# Mutating a nanobody against a Myxococcales carrier domain

The target is a carrier domain-containing protein from a Myxococcales bacterium.

Target sequence: MNHTAEHIERLLLKEIADVCPELSASELRVDASLTADLGLDSLCLTSLFSMIKREIGAIELSSWFIRASNSGIDTIASLAEHLACAAQRRAA

Starting nanobody, numbered sequentially along the chain: EVQLVESGGGLVQPGGSLRLSCAASGRTISDYDMGWFRQAPGKGRELVASILSGKGVTYYPDSVEGRFTISRDNAKRMVYLQMNSLRAEDTAVYYCAADKEGLHADTVDYWGQGTQVTVSS

In silico complex, binder last:
């Protein structure tokens, strides 16, 4: 499947909504930080990263997550962009 | 099997509004991601609104954000698209679509036949 950043955003929204039942639809925005805005705990993050490996590919996420969360740019949109770029490199 | 039928298209002046409806038949749509794609002449189909199953998280591309609103009524098996502040570039055939994978042109399981929207002065 060809993964655009926009499609990956919708897949991420769908998975987070599923594994984090306490989050409302209005909180699930693409500009929301995974840690600062959504407050994802380690269980939710593990489930999310497992979905990413299953659906998009074995992309290294630990170093991205550490840098992005420390810089406050760990948003759904930023993650989707990272994944789209990584998926394109693998397909090429 | 789900069959999707769009209605509500037509001719409208720039700045105007239209409301599209999508009637689903065959089975319940509650576990489907639902959305609207549009296709202008000579172009591919592009997503303009989606509403996911479950919590009903909505998604809009920047080109329509703030102007279009999607909603669903699972009990009536209806999906709606309210289009406001219409522009000439919104002219296209609009298709209702359903899948379980967040809606991409390659993942759609069911397409409607389309309804024409024309924005012209």
């Amino acid at each position: 499947m060809n993964h655009t950043a926009e499609h990956i955003e919708r897949l991420l929204l769908k998975e987070i909504a599923d594994v984090c039942p306490e989050l409302s639809a209005s909180e699930l925005r693409v500009d929301a930080s995974l840690t600062a805005d959504l407050g994802l705990d380690s269980l939710c993050l593990t489930s999310l990263f497992s979905m990413i490996k299953r659906e998009i590919g074995a992309i290294e996420l630990s170093s991205w997550f550490i840098r992005a969360s420390n810089s406050g740019i760990d948003t759904i949109a930023s993650l989707a962009e990272h994944l789209a770029c990584a998926a394109q490199r693998r397909a090429a | 099997e789900v069959q999707l039928v769009e209605s509500g298209g037509g001719l409208v002046q720039p700045g105007g509004s239209l409301r599209l409806s999508c009637a689903a038949s065959g089975r319940t749509i509650s576990d489907y991601d639902m959305g609207w794609f549009r296709q202008a002449p000579g172009k591919g189909r592009e997503l303009v609104a989606s509403i996911l199953s479950g919590k009903g998280v909505t998604y809009y591309p920047d080109s329509v954000e703030g102007r279009f609103t999607i909603s669903r009524d699972n009990a009536k098996r209806m999906v709606y698209l309210q289009m406001n502040s219409l522009r000439a570039e919104d002219t296209a055939v609009y298709y209702c679509a359903a899948d379980k994978e967040g809606l991409h042109a390659d993942t759609v399981d069911y397409w409607g036949q389309g309804t024409q929207v024309t924005v012209s002065s």

Every structure and binding effect described here is a computational prediction rather than a measurement.

## Design 1: L103K

In the L103K variant, the predicted interaction with the target is greatly weakened. L103, in the nanobody's CDR3, hydrogen-bonds through its backbone to target R10. Lysine could in principle keep that bond, yet the variant has no reliable docking position. A positive charge near the target's arginine may be unwelcome, or the leucine may help shape the loop. The starting design remains the incumbent.

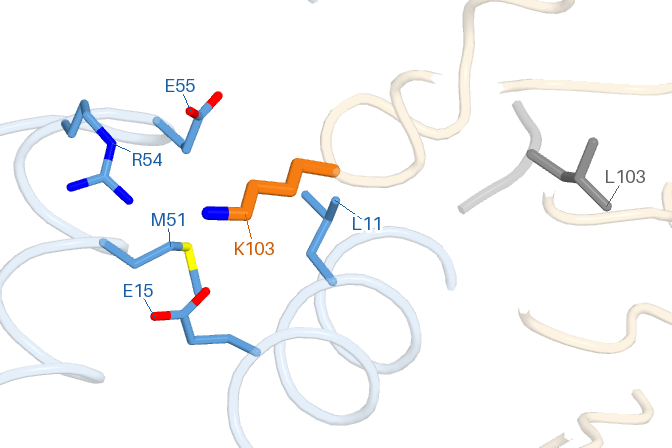
L103K overlaid on the earlier pose near target L11, E15 and E55, with the old side chain gray, the new one orange and target residues blue. Throughout, dashed lines are the polar contacts of just the one model drawn; a bond that most other predictions lack is treated as absent in the text.

## Design 2: Y59W

The Y59W variant outperforms the incumbent in predicted binding. In CDR2, Y59 hydrogen-bonds to target E9 and lies against E9, R10 and V30. Tryptophan keeps a hydrogen bond to E9 and the contact with R10, but trades V30 for E6. Nearby, the nanobody's K55 picks up the backbone of target C20 and leans against P21. The broader indole probably covers this face of the target's N-terminal helix better while still offering a hydrogen-bond donor. Y59W is carried forward.

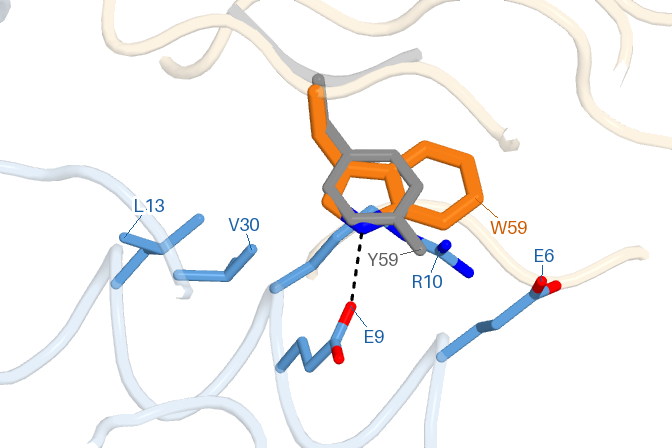
Y59W with target E6, E9, R10, L13 and V30.

## Design 3: K55N+D106Y

K55N+D106Y is predicted to be highly unfavorable for binding. K55, in CDR2, reaches the end of that helix and the following loop, hydrogen-bonding to the backbone of target A17, C20 and L23. D106, in CDR3, has no persistent partner on the target. The double mutant cannot be placed with confidence. Asparagine's shorter reach and lack of charge are plausible causes, but the two mutations cannot be separated here.

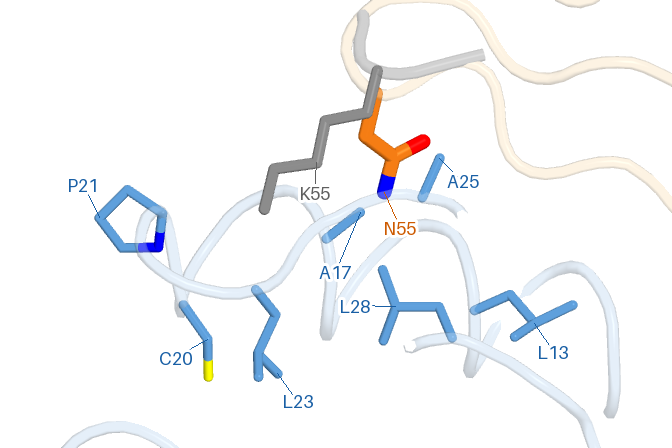
K55N overlaid on the earlier pose, with target A17, C20, P21 and L23.

## Design 4: G102Y

Within the nanobody, G102Y decreases predicted affinity for the target. G102, in CDR3, offers only a backbone hydrogen bond to target R10. Tyrosine lies against target H7, R10 and L11, and hydrogen-bonds to R10 and the backbone of H7. CDR2 loosens, however: its L52 loses target L13, its S53 loses the bond to K14, and its K55 slips off P21. In this setting, the ring seems to be accommodated at the other loop's expense. The Y59W design stays the incumbent.

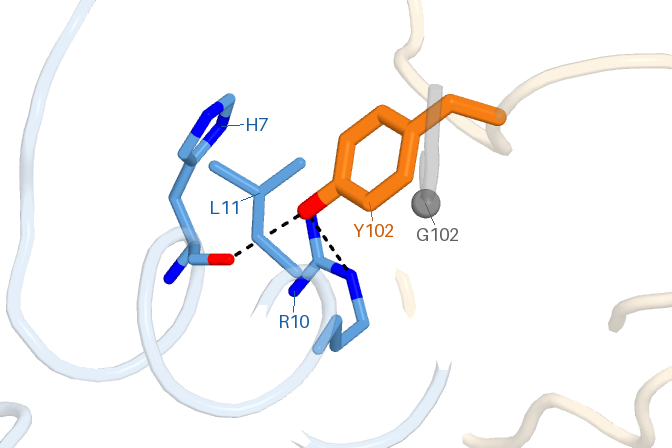
G102Y with target H7, R10 and L11.

## Design 5: V57Y

With V57Y, the modelled interaction becomes much weaker. V57, in CDR2, nestles against a hydrophobic patch made by target L13, A25 and L28. With tyrosine there, no dependable arrangement of the complex emerges. The patch probably has room for a compact branched side chain but not for a long phenolic one.

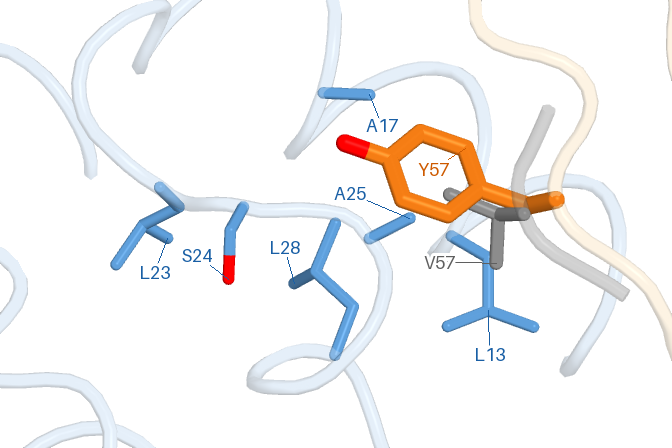
V57Y with target L13, A25 and L28.

## Design 6: K55R

The K55R variant's predicted binding falls short of the incumbent's. Lysine hydrogen-bonds to the backbone of target A17, C20 and L23. Arginine keeps L23 and adds P21, but loses the bonds to A17 and C20. At target K14, the nanobody's S53 bond disappears and one from the K100 backbone appears. Since the charge is unchanged, shape is the likely issue: a compact ammonium group may fit among these backbone carbonyls better than a flat guanidinium.

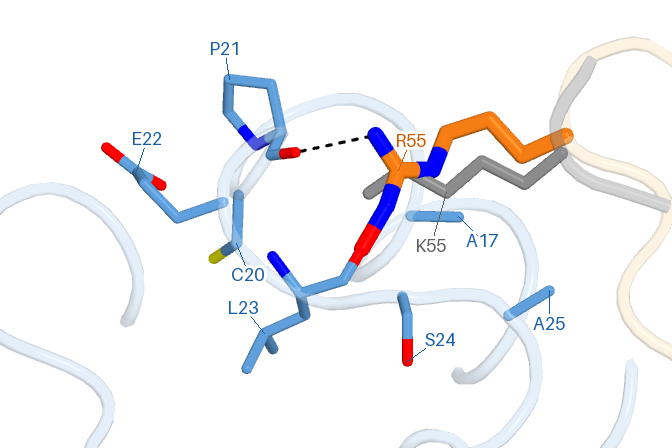
K55R with target A17, C20, P21 and L23.

## Design 7: G56W

G56W is strongly unfavorable for modelled binding. G56 sits between K55 and V57 in CDR2 and only grazes target A25. The tryptophan variant yields no trustworthy complex. There may be no space for an indole so close to the target, or the loop may need glycine's backbone freedom to position its neighbors.

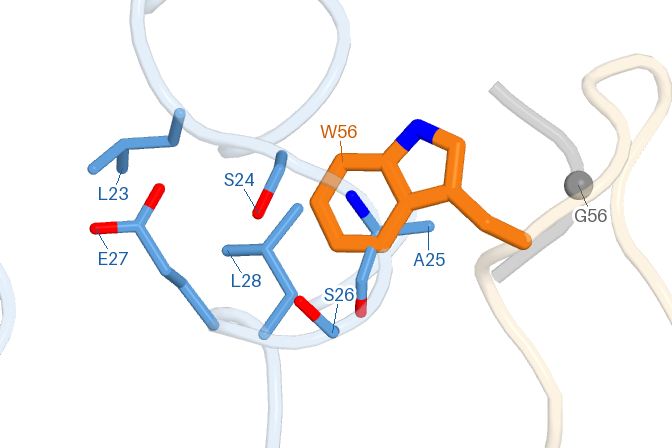
G56W overlaid on the earlier pose, with target L23, S24, A25 and L28.

## Design 8: K55M+G56M

Together, K55M+G56M sharply reduce the nanobody's predicted affinity. Methionine resembles lysine's aliphatic stem but cannot replace its hydrogen bonds to the backbone of target A17, C20 and L23. The second methionine adds bulk where glycine just brushed target A25. The variant's placement is uncertain, and either mutation could be responsible.

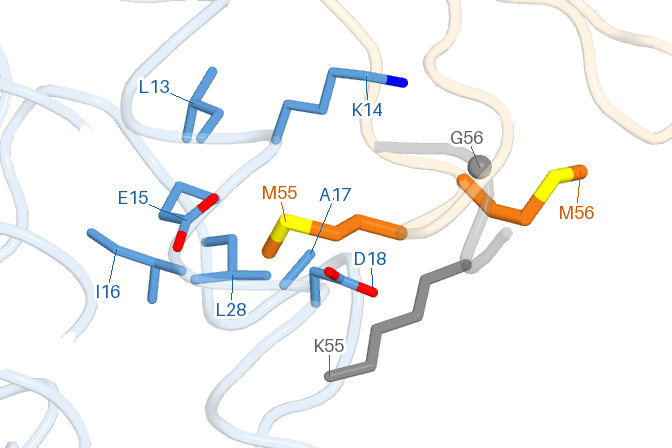
K55M+G56M overlaid on the earlier pose, with target L13, K14, A17 and L28.

## Design 9: K55Y+H104V

In the K55Y+H104V variant, the computed interaction is severely weakened. The mutations fall at opposite ends of the interface: K55 in CDR2 engages the target backbone around A17 to L23, while H104 in CDR3 rests against target H7. No convincing bound arrangement remains. A rigid, neutral tyrosine is probably a poor substitute for lysine, although the valine may also contribute.

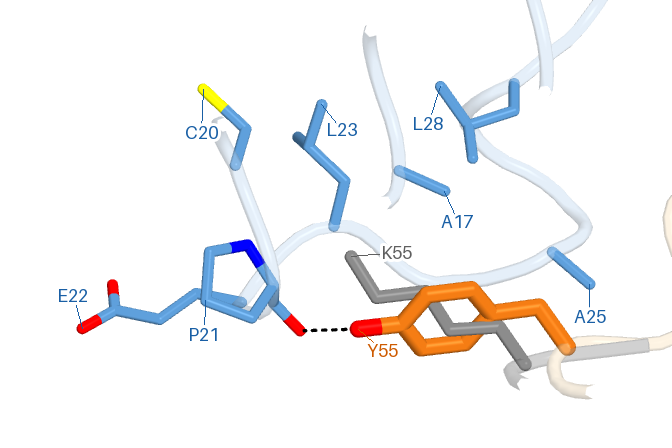
K55Y with target A17, C20, P21 and L23.

## Design 10: S53G

The S53G variant's predicted binding roughly parallels the incumbent's. S53, in CDR2, hydrogen-bonds to target K14, whereas glycine makes no lasting contact. That bond appears dispensable, perhaps because the nanobody's D33, in CDR1, already provides K14 with a salt bridge. The incumbent is unchanged.

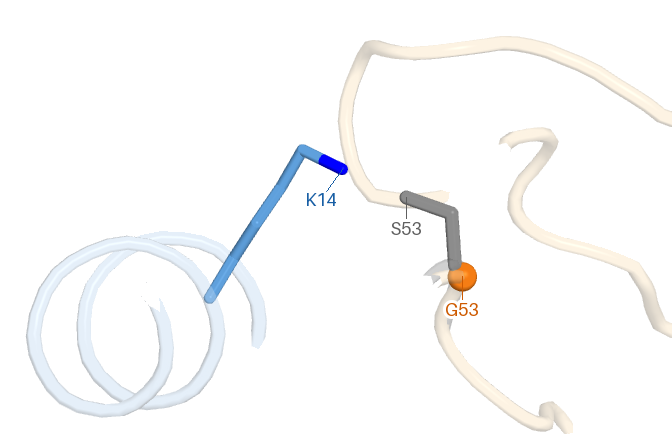
S53G with target K14.

## Design 11: K55G

K55G is predicted to be very unfavorable for binding. Removing this side chain takes away both the donor to the backbone of target A17, C20 and L23 and the stem that lies along A17, P21 and L23. The nanobody no longer docks reliably. With no second mutation to share the blame, this is good evidence that K55 anchors the modelled complex.

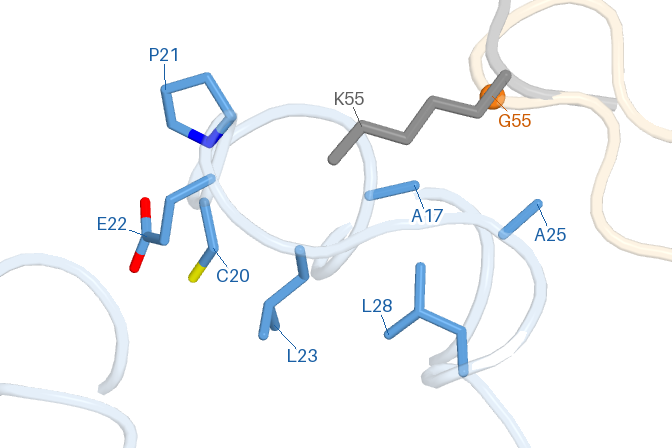
K55G overlaid on the earlier pose, with target A17, C20, P21 and L23.

## Design 12: S53G+H104D

The combination S53G+H104D increases predicted affinity for the target. Position 53 again gives up its bond to target K14, and D104 rests against target H7 much as histidine did. The nanobody's L52 gains contact with target R10 and its K100 backbone bonds to K14, while K55 loses contact with P21.

S53G alone is neutral, which points to H104D, at least when position 53 is glycine. A carboxylate may suit the neighborhood of target H7 and R10, though no new salt bridge appears to confirm that. Both mutations join Y59W in the incumbent.

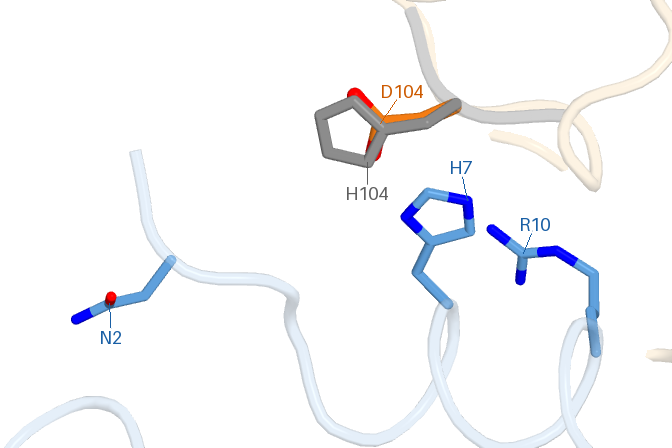
H104D with target N2, H7 and R10.

## Design 13: L52W+V57K

With L52W+V57K, the predicted interaction is far weaker. Both CDR2 residues make nonpolar contacts, L52 with target R10, L13 and K14, and V57 with target L13, A25 and L28. The variant has no well-defined position on the target. Tryptophan may crowd the helix, and lysine would bring a charge into a hydrophobic patch, but their separate effects are unknown.

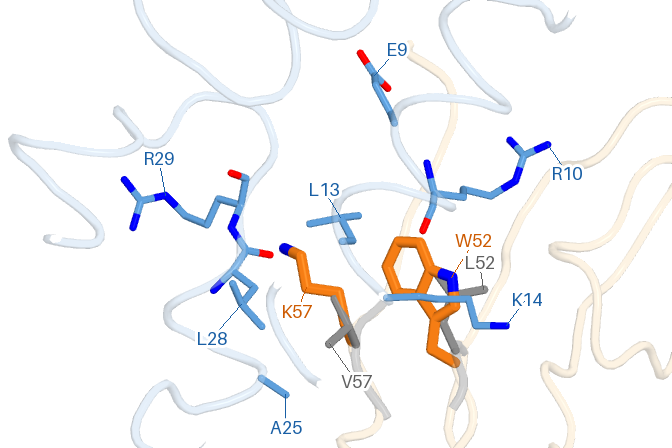
L52W+V57K overlaid on the earlier pose, with target R10, L13, K14, A25 and L28.

## Design 14: E101R

The E101R variant about matches the incumbent in modelled binding. This CDR3 residue hydrogen-bonds to target H7 through its backbone, and arginine does the same. The nanobody's K55 loses contact with target A25, and its D104 with H7, at little apparent cost. Tolerance of a charge reversal suggests that this side chain contributes little. E101 is retained.

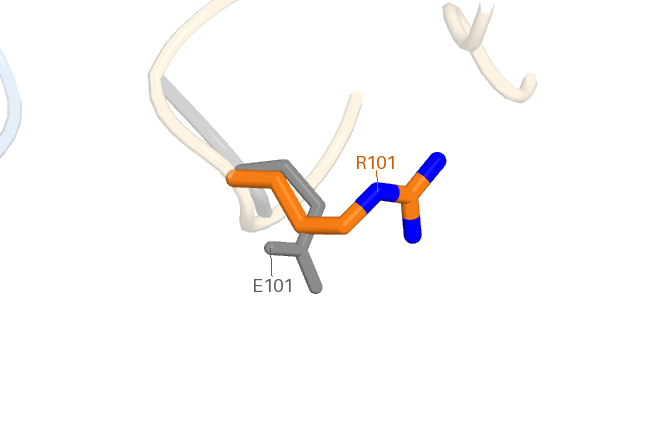
E101R, with no target residue close enough to be drawn.

## Design 15: G102Y

G102Y, now made in the incumbent carrying G53 and D104, is favorable for predicted binding. Tyrosine keeps glycine's backbone bond to target R10, lies along H7, R10, L11 and K14, and hydrogen-bonds to E15. The nanobody's D104 also gains a hydrogen bond and close contact with target N2. In exchange, its L52 loses target L13 and its E101 loses the bond to H7.

In design 4, the same mutation was predicted to hurt, and the ring engaged neither K14 nor E15. The backgrounds differ only by S53G+H104D, so that pair apparently lets the tyrosine settle more productively along the helix. G102Y is carried forward.

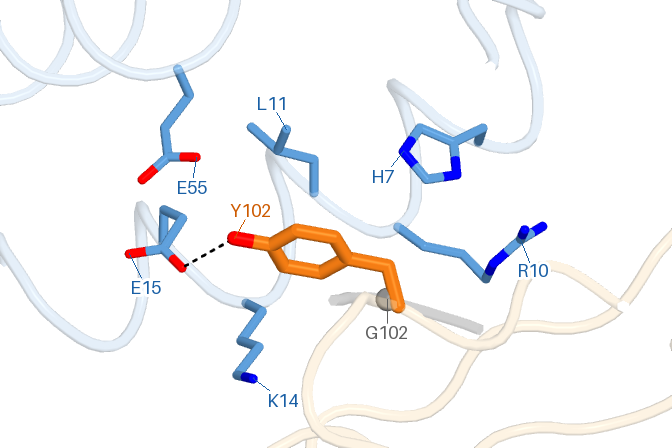
G102Y with target H7, R10, L11, K14 and E15.

## Design 16: L52S+K55T

Within CDR2, L52S+K55T greatly decreases computed affinity. In the incumbent, L52 lies against target R10 and K14, and K55 bonds to the backbone of target A17, P21 and L23. With short polar residues at both positions, docking becomes unreliable. Losing lysine's reach could be enough, judging from K55G, so this says little about serine at 52.

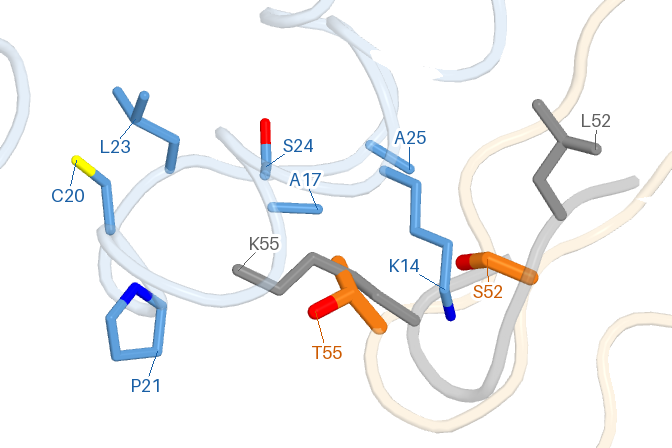
L52S+K55T with target K14, A17, P21 and L23.

## Design 17: T28S

In the T28S variant, the predicted interaction is essentially preserved. Neither threonine nor serine at this CDR1 position makes a sustained contact with the target, so removing a methyl group would be expected to matter little. The incumbent keeps T28.

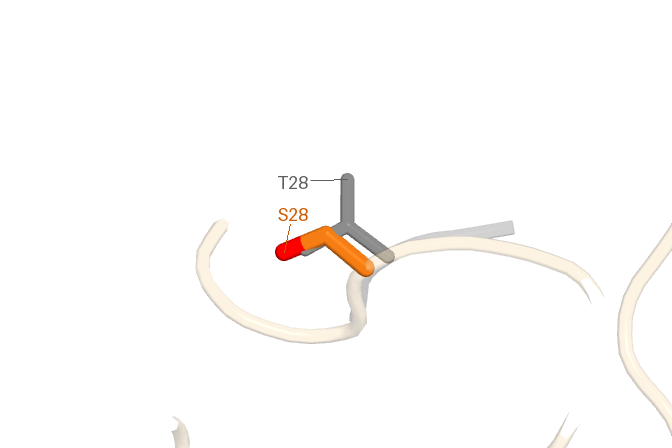
T28S, with no target residue near enough to be drawn.

## Design 18: E101N+Y102F

The E101N+Y102F variant underperforms the incumbent in predicted binding. In CDR3, phenylalanine still covers target H7, R10 and L11, but loses tyrosine's contact with K14 and its bonds to E15 and R10. N101 forms a backbone bond to target K14, where E101 only skimmed H7.

Elsewhere, the nanobody's D33, L52 and K55 lose close contacts with target K14, R10 and A25, respectively. Its K55 regains the C20 backbone, and its D62 forms a backbone bond to target E6, bringing like charges together. The missing tyrosine hydroxyl is a reasonable suspect, but it is not tested apart from E101N.

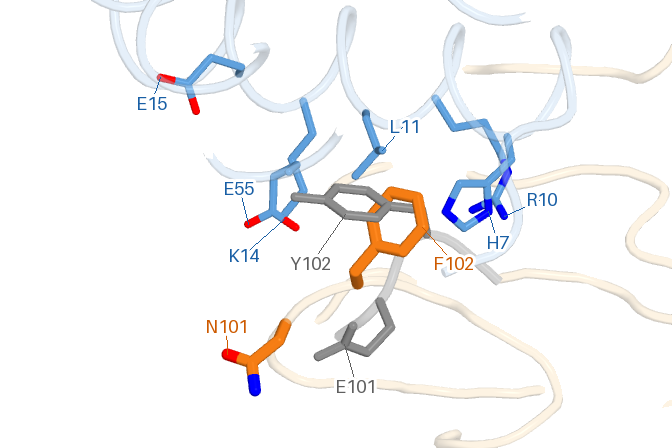
E101N+Y102F with target H7, R10, L11, K14 and E15.

## Design 19: D33E+D104K

D33E+D104K is predicted to be deeply unfavorable for binding. In CDR1, D33 forms a salt bridge with target K14, while the longer glutamate loses it and only brushes R10. In CDR3, D104 hydrogen-bonds to target N2, while lysine finds no stable partner. The nanobody's Y102 also loses its bonds to target R10 and E15, and its L52 leaves R10. Both a misplaced carboxylate and a reversed charge could plausibly unsettle the interface, and neither is isolated. The incumbent stands.

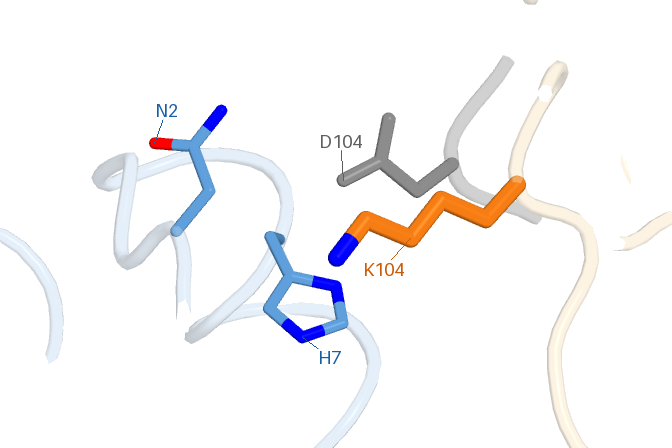
D104K with target N2 and H7.

## What this target wants from a binder

The best design overall is design 15, carrying S53G+Y59W+G102Y+H104D. Its predicted binding is far better than the starting nanobody's, and its interface is modelled with confidence.

Final sequence: EVQLVESGGGLVQPGGSLRLSCAASGRTISDYDMGWFRQAPGKGRELVASILGGKGVTWYPDSVEGRFTISRDNAKRMVYLQMNSLRAEDTAVYYCAADKEYLDADTVDYWGQGTQVTVSS

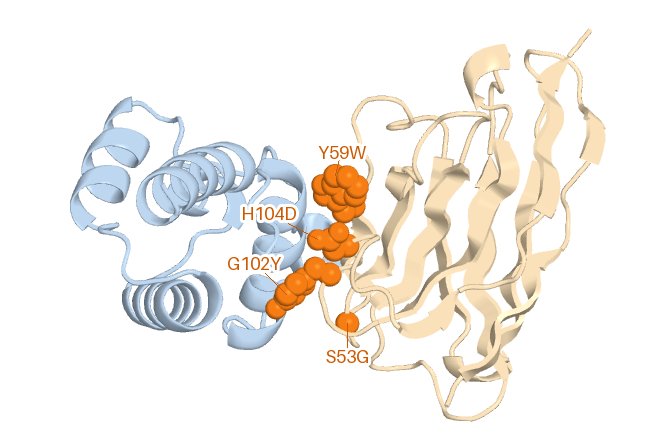
The final complex, with the target pale blue, the nanobody pale orange and side chains that differ from the start as orange spheres.

The predictions favor a binder that covers the target's N-terminal helix and grips the loop after it. In CDR2, they favor lysine at 55, bonding to the backbone of target A17, P21 and L23; even arginine does less well. Beside it, they favor glycine at 56 and compact hydrophobic residues: valine at 57 for target L13, A25 and L28, and leucine at 52, which is never mutated alone. Tryptophan at 59 covers target E6, R10 and L13 while bonding to E9.

In CDR3, they favor tyrosine at 102, lying along the helix and bonding to target E15, but only in the background with G53 and D104. Leucine stays at 103, and aspartate at 104 meets target N2. The nanobody's D33 supplies the salt bridge to target K14, and its framework L47 rests against R10. Positions 28, 53 and 101 each tolerate the single substitution tried.

The models argue against replacing K55, putting bulky aromatics at 56 or 57, or placing lysine at 103. Changing D33 and D104 together to glutamate and lysine also fares badly. Extra contacts alone are no guarantee: a large side chain is favored only when the rest of the interface can accommodate it.